The target is a putative pre-16S rRNA nuclease from Candidatus Falkowbacteria.

Target sequence: MNILGLDWGKAKIGIALGSDETKIASPILILENNGEWLDRLKRIIVSEMIGIVVIGKPVSLKGDESMSHEFEYFVRQVKKLGKKIVFEDERLSTKLAQGLMRDFKKTKRAQDDDVAATVILQSYLDKL

Starting nanobody, numbered sequentially along its chain: QVQLQESGGGLVQAGGSLRLSCAVSGSTLSNLVMDWYRQAPGKQRELVASLGILGATNYADSVKGRFTITRDNAKNTVYLQMNSLKPEDTAVYYCHALLYNVRRRNGSYDYWGQGTQVTVSS

Co-folded model of the target and the binder:
């Protein structure tokens, strides 16, 4: 079964792809957080036969009501796509997912949103 | 930069077969989700088949068991084998690619071919 990882940000949404067979996450795309990201995500879900969507909880929501509202809106839109949603806490990533982040630092991609989504998805896959 | 060229369309009798080809240039297939869409006159364009980068395939209910999407990485080409064709399969068929691993803020991730006509006579 194929599984997406999503890293929501105010400006961009990072996307990673993996499976419960290989249990390996990979970065695939960064979308602008505009009015068109939902349609693009829907097409990916169909084309990759996605069964589960893993959403990372943003660390920096505390004390920012506007950002919390925007994240809640994002989650509601993703729920309309009809796939099982699992939330993952970025701060509690697994040792394997942390190793993956170190490898991305070597390639100077550690701050890329799709890399963040990959770490989130890998942490989920490691717990299966 | 990614370009898609469909071929293999034509006129065929009901019950016949056709194989559509989509030749890809400007990228390898390893970074592409490859889809086939079709559009009949007066109807909206619909997804027919998809081939994900992890090998997952998805088909419209109307073509399941009759159509098969495959790829040949050496030829950088994707195919749609269409068997047991029906008059309702008459449409322009479009190859579509979704490019992964692009670090563009506003760049296109979608690429379309020009289409190839498939006509199924009764």
């Amino acid at each position: 079964m194929n599984i997406l990882g999503l890293d929501w940000g105010k400006a961009k949404i990072g996307i990673a792809l993996g499976s419960d067979e290989t249990k390996i996450a990979s970065p695939i795309l960064i979308l602008e957080n505009n009015g068109e990201w939902l349609d693009r995500l829907k097409r990916i879900i169909v084309s990759e036969m996605i069964g589960i969507v893993v959403i990372g909880k943003p660390v920096s929501l505390k004390g920012d009501e506007s950002m919390s509202h925007e994240f809640e809106y994002f989650v509601r839109q993703v729920k309309k796509l009809g796939k099982k949603i699992v939330f993952e806490d970025e701060r509690l990533s697994t040792k394997l997912a942390q190793g993956l982040m170190r490898d991305f630092k070597k390639t100077k991609r550690a701050q890329d949103d799709d890399v963040a989504a990959t770490v989130i998805l890998q942490s989920y896959l490691d717990k299966l | 930069q990614v370009q898609l060229q469909e071929s293999g369309g034509g006129l065929v009798q009901a019950g016949g077969s056709l194989r559509l080809s989509c030749a890809v240039s400007g990228s390898t297939l390893s970074n592409l989700v490859m889809d086939w869409y079709r559009q009949a006159p007066g109807k909206q364009r619909e997804l027919v088949a998809s081939l994900g980068i992890l090998g997952a395939t998805n088909y419209a209910d109307s073509v399941k068991g009759r159509f098969t999407i495959t790829r040949d990485n050496a030829k950088n080409t994707v195919y749609l084998q269409m068997n047991s064709l029906k008059p309702e399969d008459t449409a322009v068929y479009y190859c579509h690619a979704l490019l992964y691993n692009v670090r563009r803020r506003n760049g296109s991730y979608d690429y379309w071919g020009q289409g190839t006509q498939v006509t199924v006579s009764s």

Every structure and outcome here is a prediction from modelled complexes, not a measurement.

Round one tries G52L, and the nanobody is predicted to bind far worse. G52, in the binder's CDR2 loop, only grazes target S47 and E48, and with leucine there the binder has no reliable placement. Glycine has no side chain, so a likely explanation is that leucine lacks room. The starting sequence remains the working design.

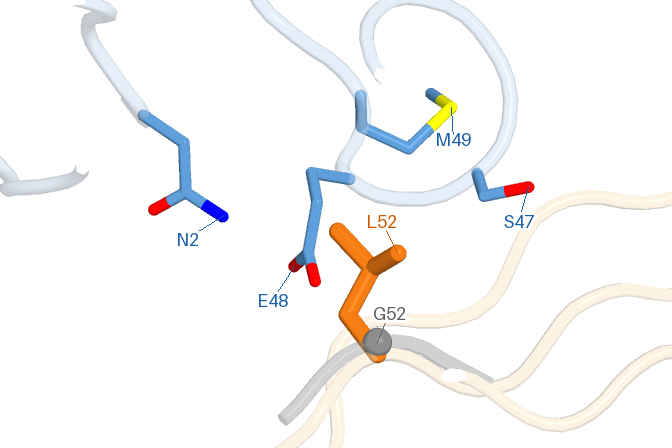
G52L overlaid on the earlier pose, with the old residue in gray, the new one in orange and target N2, S47, E48 and M49 in blue. Dashes in these pictures mark polar contacts in a single prediction; the text counts only contacts that most of the models share.

With I53V in round two, predicted affinity rises. The shorter CDR2 side chain gives up its contact with target L17 but keeps the backbone hydrogen bond to target E48. In CDR3, binder Y100 gains contact with target L29, while binder H96 loses its hydrogen bond to target R43. Valine may let the loops settle more comfortably, though the contacts alone do not explain the gain. I53V joins the working design.

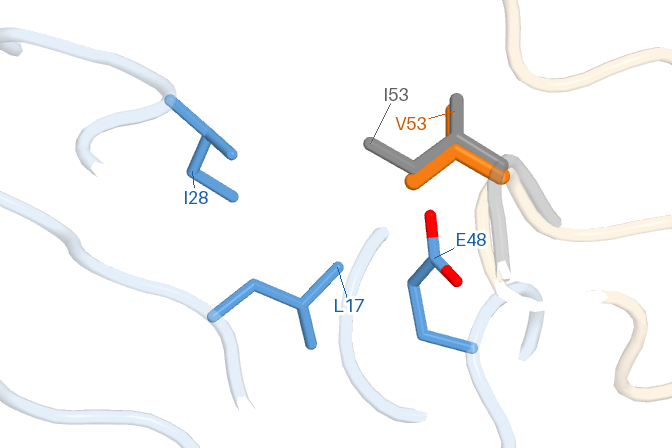
I53V beside target L17, I28 and E48.

Round three, L54Y, ranks worse and is dropped. This CDR2 leucine rests against L17 and G18 on a target strand. Tyrosine keeps both contacts and adds a hydrogen bond to the L17 backbone, and binder R103 gains contact with target R109. The added contacts leave the decline unexplained, although the rigid ring may be harder to accommodate.

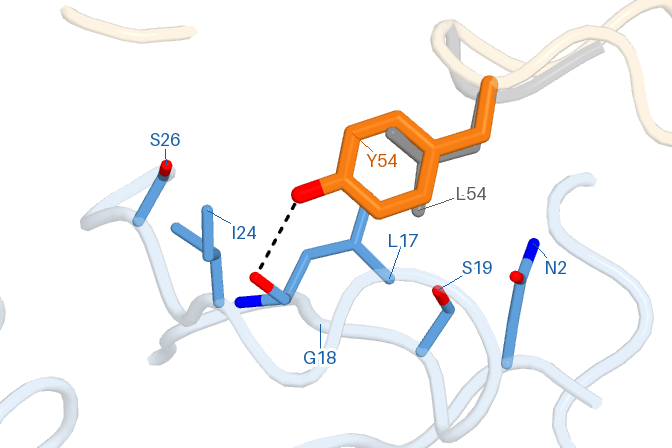
L54Y with target N2, L17, G18 and S19.

Round four pairs V53H+R105L, and the modelled interaction gets much weaker. Histidine preserves the backbone hydrogen bond to target E48, binder position 105 in CDR3 has no lasting contact before or after, and binder H96 regains its bond to target R43. Nothing there accounts for the loss, and neither edit can be blamed alone. Both are discarded.

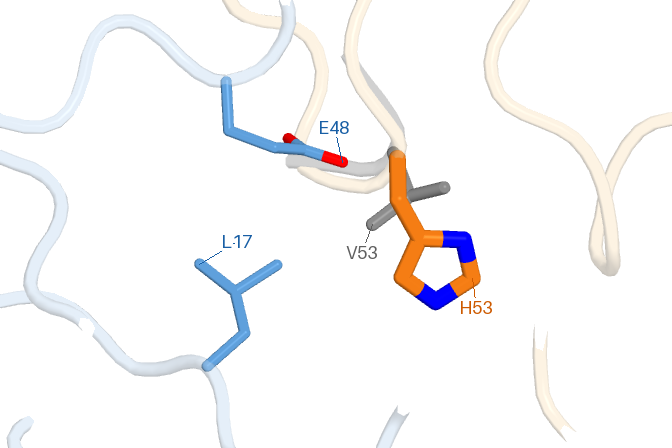
V53H next to target L17 and E48.

G52Y+N101F, in round five, has a strongly negative predicted effect. In the working design, binder N101 in CDR3 shares a backbone hydrogen bond with target I28, whereas the variant has no dependable pose. Crowding at binder position 52 would fit round one, but the phenylalanine may also contribute. Neither edit stays.

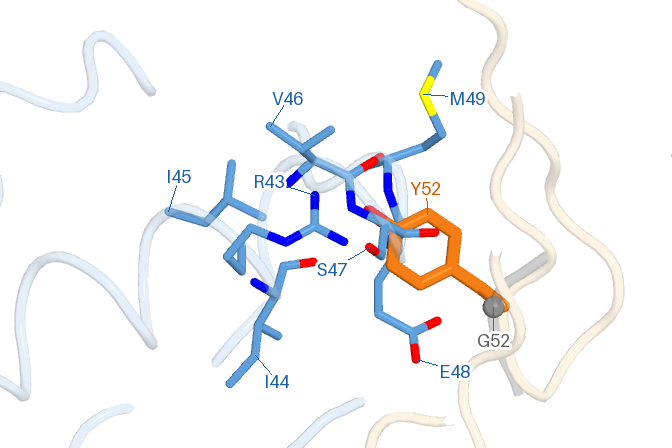
G52Y overlaid on the earlier pose, beside target R43 through M49.

In round six, L54T+Y100I ranks far worse and is set aside. Binder Y100 lies against target I28, L29 and E48 and hydrogen bonds to E48, a bond that an isoleucine side chain cannot make. Threonine also offers less nonpolar surface to target L17 and G18. Either change could matter, but the variant's placement is too uncertain to tell.

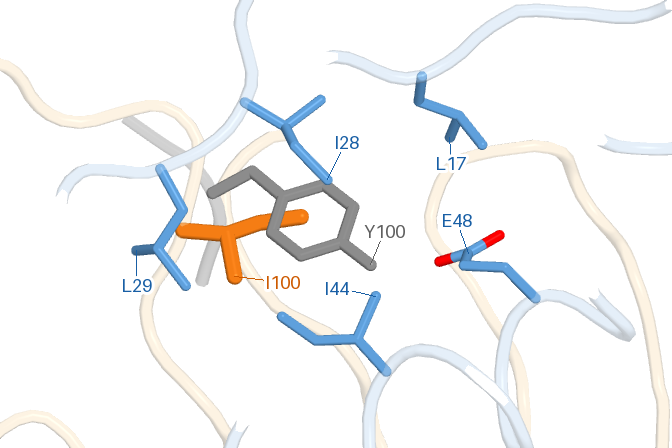
Y100I among target L17, I28, L29, I44 and E48.

Round seven brings D35H+V53H, and predicted affinity falls sharply. Binder D35, in CDR1, forms a salt bridge with target R43, which a mostly neutral histidine cannot replace. The variant has no trustworthy pose and is dropped. V53H has now appeared in two poor variants, though never by itself.

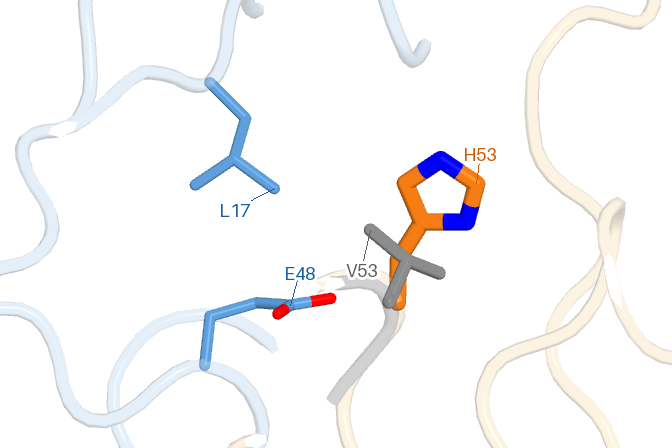
V53H alongside target L17 and E48.

With S50R in round eight, the nanobody is predicted to bind far worse. The small CDR2 serine sits against S47 on a target helix, and with arginine no convincing arrangement emerges. A long, charged side chain probably does not fit so close to the helix, so serine stays.

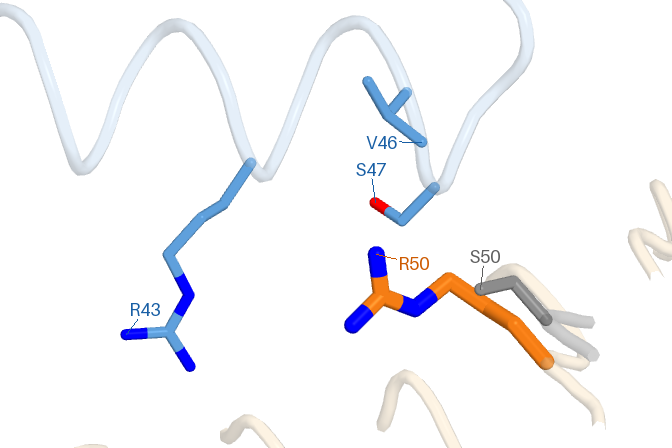
S50R near target R43, V46 and S47.

Round nine tests S108I, and the modelled interaction gets stronger. The CDR3 serine has no consistent partner, whereas isoleucine reaches target L29 and R40, plausibly covering the leucine and the nonpolar stem of the arginine. The pose also shifts: binder V33, V53 and V102 now lean on target S47, E48 and I28, respectively. In exchange, binder S50 leaves target S47, binder N101 loses its backbone bond to target I28, and binder D110 loses its salt bridge to target R40. The working design now carries I53V+S108I.

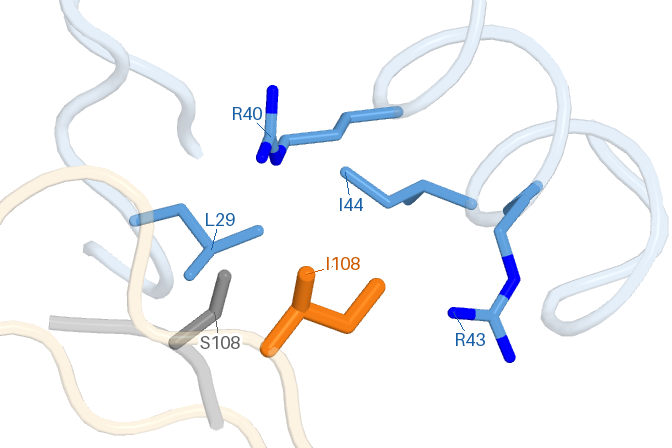
S108I with target L29, R40, R43 and I44.

A56L, in round ten, leaves predicted affinity about the same. The CDR2 alanine touches target M49, and leucine keeps that contact while extending to target N2. There seems to be room for a larger side chain but little reward for it, and alanine is retained.

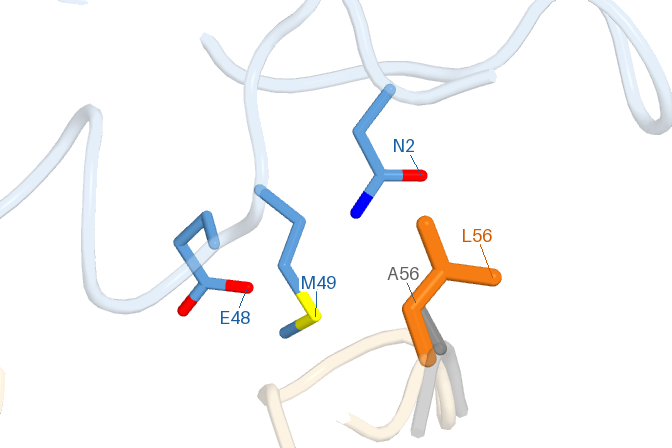
A56L beside target N2, E48 and M49.

Round eleven's G107W ranks far worse. The CDR3 glycine only brushes target L29 and I30. Tryptophan lies against target R40, and binder I108 gains target I44, but binder Y100 and V102 both lose target L29, and V102 also loses target D114. The bulky ring appears to win its contact by disturbing the rest of the loop. Glycine stays.

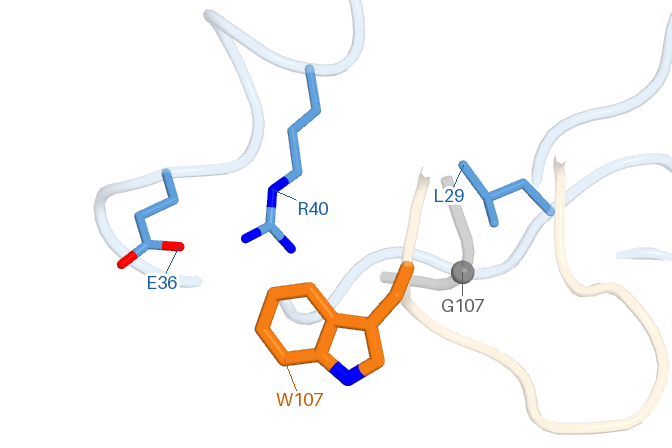
G107W near target L29, E36 and R40.

For V53E+D110F in round twelve, the predicted effect is strongly negative. Binder V53 sits against target E48, so glutamate would bring like charges together. Phenylalanine, meanwhile, cannot keep the salt bridge from binder D110 in CDR3 to target R43. Both are plausible costs, but the edits come together and yield no reliable pose. Neither is kept.

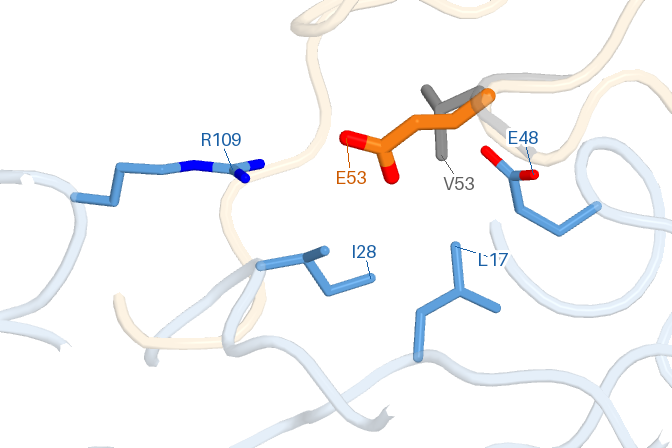
V53E overlaid on the earlier pose, with target L17, I28, E48 and R109.

Round thirteen makes L98R, and the modelled interaction gets much weaker. The CDR3 leucine makes only glancing contact with target R43 and S47. Arginine gains a hydrogen bond to S47 but presses its positive charge against R43. Repulsion probably outweighs the new bond, and the edit is dropped.

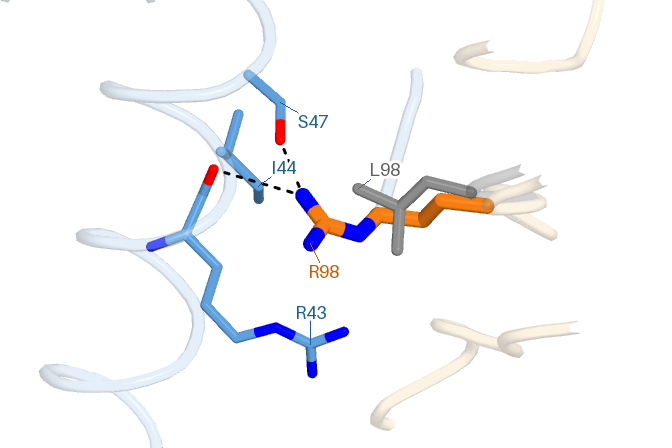
L98R beside target R43, I44 and S47.

G52E+G107Y, in round fourteen, is predicted to bind far worse. Binder G52 skims target S47, E48 and M49, and binder G107 skims target L29 and I30. With both enlarged, the nanobody cannot be placed with any certainty. This fits the earlier single edits, which suggest that each site needs glycine's small size or flexibility. Both glycines remain.

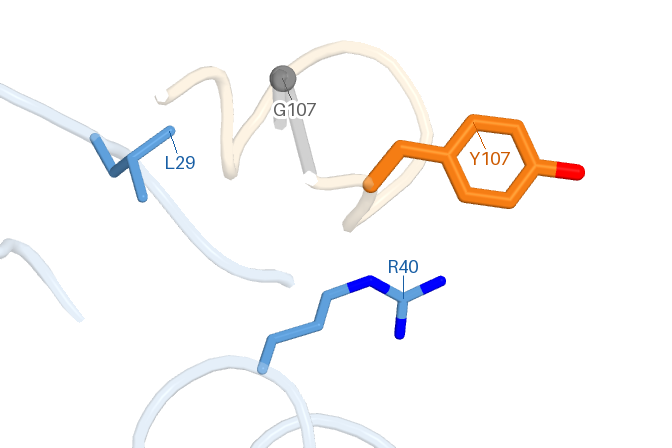
G107Y overlaid on the earlier pose, near target L29 and R40.

Round fifteen, R103S, ranks about the same. In the current pose this CDR3 arginine lies at the fringe of target R109 and Q111. Serine makes no persistent contact, while binder V102 picks up target I30. The arginine seems to contribute little, but the working design is unchanged.

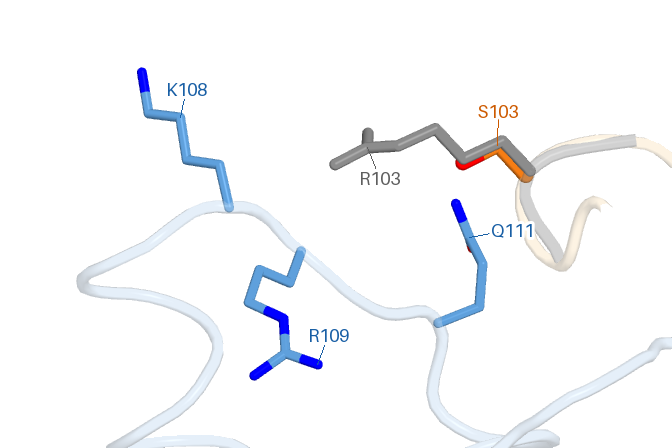
R103S with target K108, R109 and Q111.

In round sixteen, V33T+R105P has a positive predicted effect. In CDR1, valine's contact with target S47 gives way to a hydrogen bond from threonine to target E48. In CDR3, arginine lies against target K12 and E32, and proline keeps the E32 contact while removing a positive charge near K12. Binder V102 gains target I30 and binder I108 gains target I44, although binder Y100 loses target L29. The new bond, reduced repulsion or a stiffer loop could each help, and the credit cannot be divided. Both edits enter the working design.

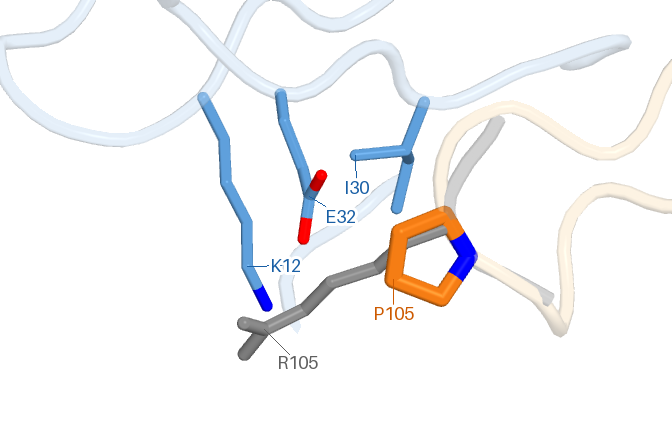
R105P beside target K12, I30 and E32.

With N106M in round seventeen, predicted affinity falls. This CDR3 asparagine pairs its backbone with that of target I30, hydrogen bonds to the backbone and side chain of target E32, and nestles against E32 and target R40. Methionine merely touches I30, and binder P105 loses its contact with E32. Losing the polar network is the likely cost, so asparagine stays.

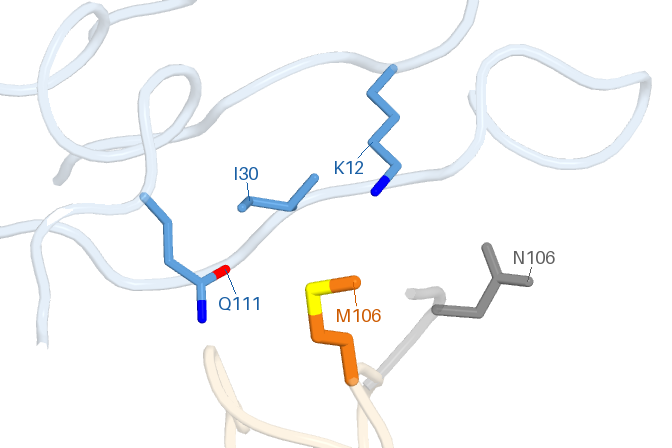
N106M, with the old binder overlaid on the new pose, near target K12, I30 and Q111.

Round eighteen tries N106D, and the predicted effect is roughly neutral. Aspartate keeps the hydrogen bonds to the backbone of target I30 and E32 and adds a salt bridge with target R40. However, it loses the bond to the E32 side chain and puts a negative charge beside it. These effects may cancel, and the edit is not adopted.

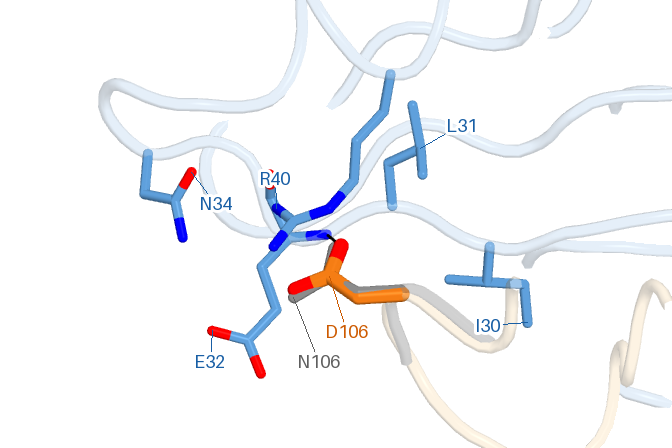
N106D among target I30, L31, E32, N34 and R40.

The best design overall is the working design from round sixteen, which carries V33T+I53V+R105P+S108I. It ranks far better than the starting nanobody, and its interface is predicted with confidence.

Final sequence: QVQLQESGGGLVQAGGSLRLSCAVSGSTLSNLTMDWYRQAPGKQRELVASLGVLGATNYADSVKGRFTITRDNAKNTVYLQMNSLKPEDTAVYYCHALLYNVRRPNGIYDYWGQGTQVTVSS

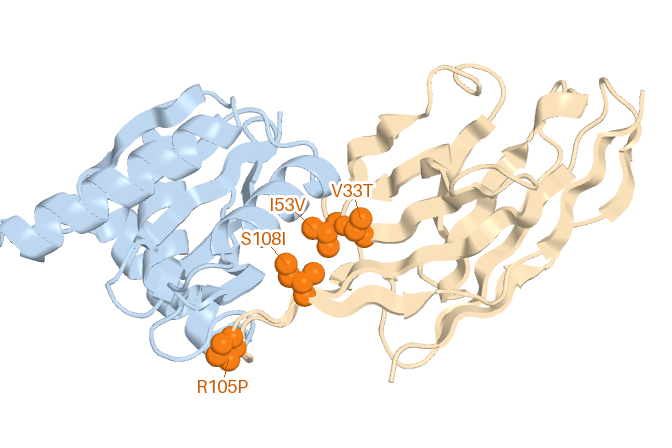
The final complex, with the target in pale blue, the binder in pale orange and the side chains that differ from the start as orange spheres.

Against this target, the predictions favor a binder that covers the strand from I28 to E32 and the helix from R40 to E48. Nonpolar CDR3 side chains supply much of that cover: binder V102 meets target I28, L29, I30 and D114, while isoleucine at binder position 108 meets target L29, R40 and I44 and outranks serine. In CDR2, leucine is preferred to tyrosine at position 54, against target L17 and G18. Binder A56 and N58 rest on target M49, with leucine also tolerated at 56.

The favored polar contacts center on target E48, which takes hydrogen bonds from binder T33, Y100 and the backbone of V53, where valine outranks isoleucine. Binder D110 supplies a negative charge for target R43. Binder position 106 suits a short polar side chain, asparagine or aspartate, that preserves bonding to the target strand, and proline fits beside it at 105. The support for T33 and P105 applies to them as a pair.

The predictions disfavor bulky replacements for binder G52 and G107, arginine at binder positions 50 and 98 near the target helix, and methionine at 106. Histidine or glutamate at binder position 53, and replacement of binder D35, Y100 or D110, also look risky, though these appear only in combined edits. An added contact is not enough to raise predicted affinity: the new side chain apparently must also fit the space, suit the nearby charges and let the rest of its loop stay engaged.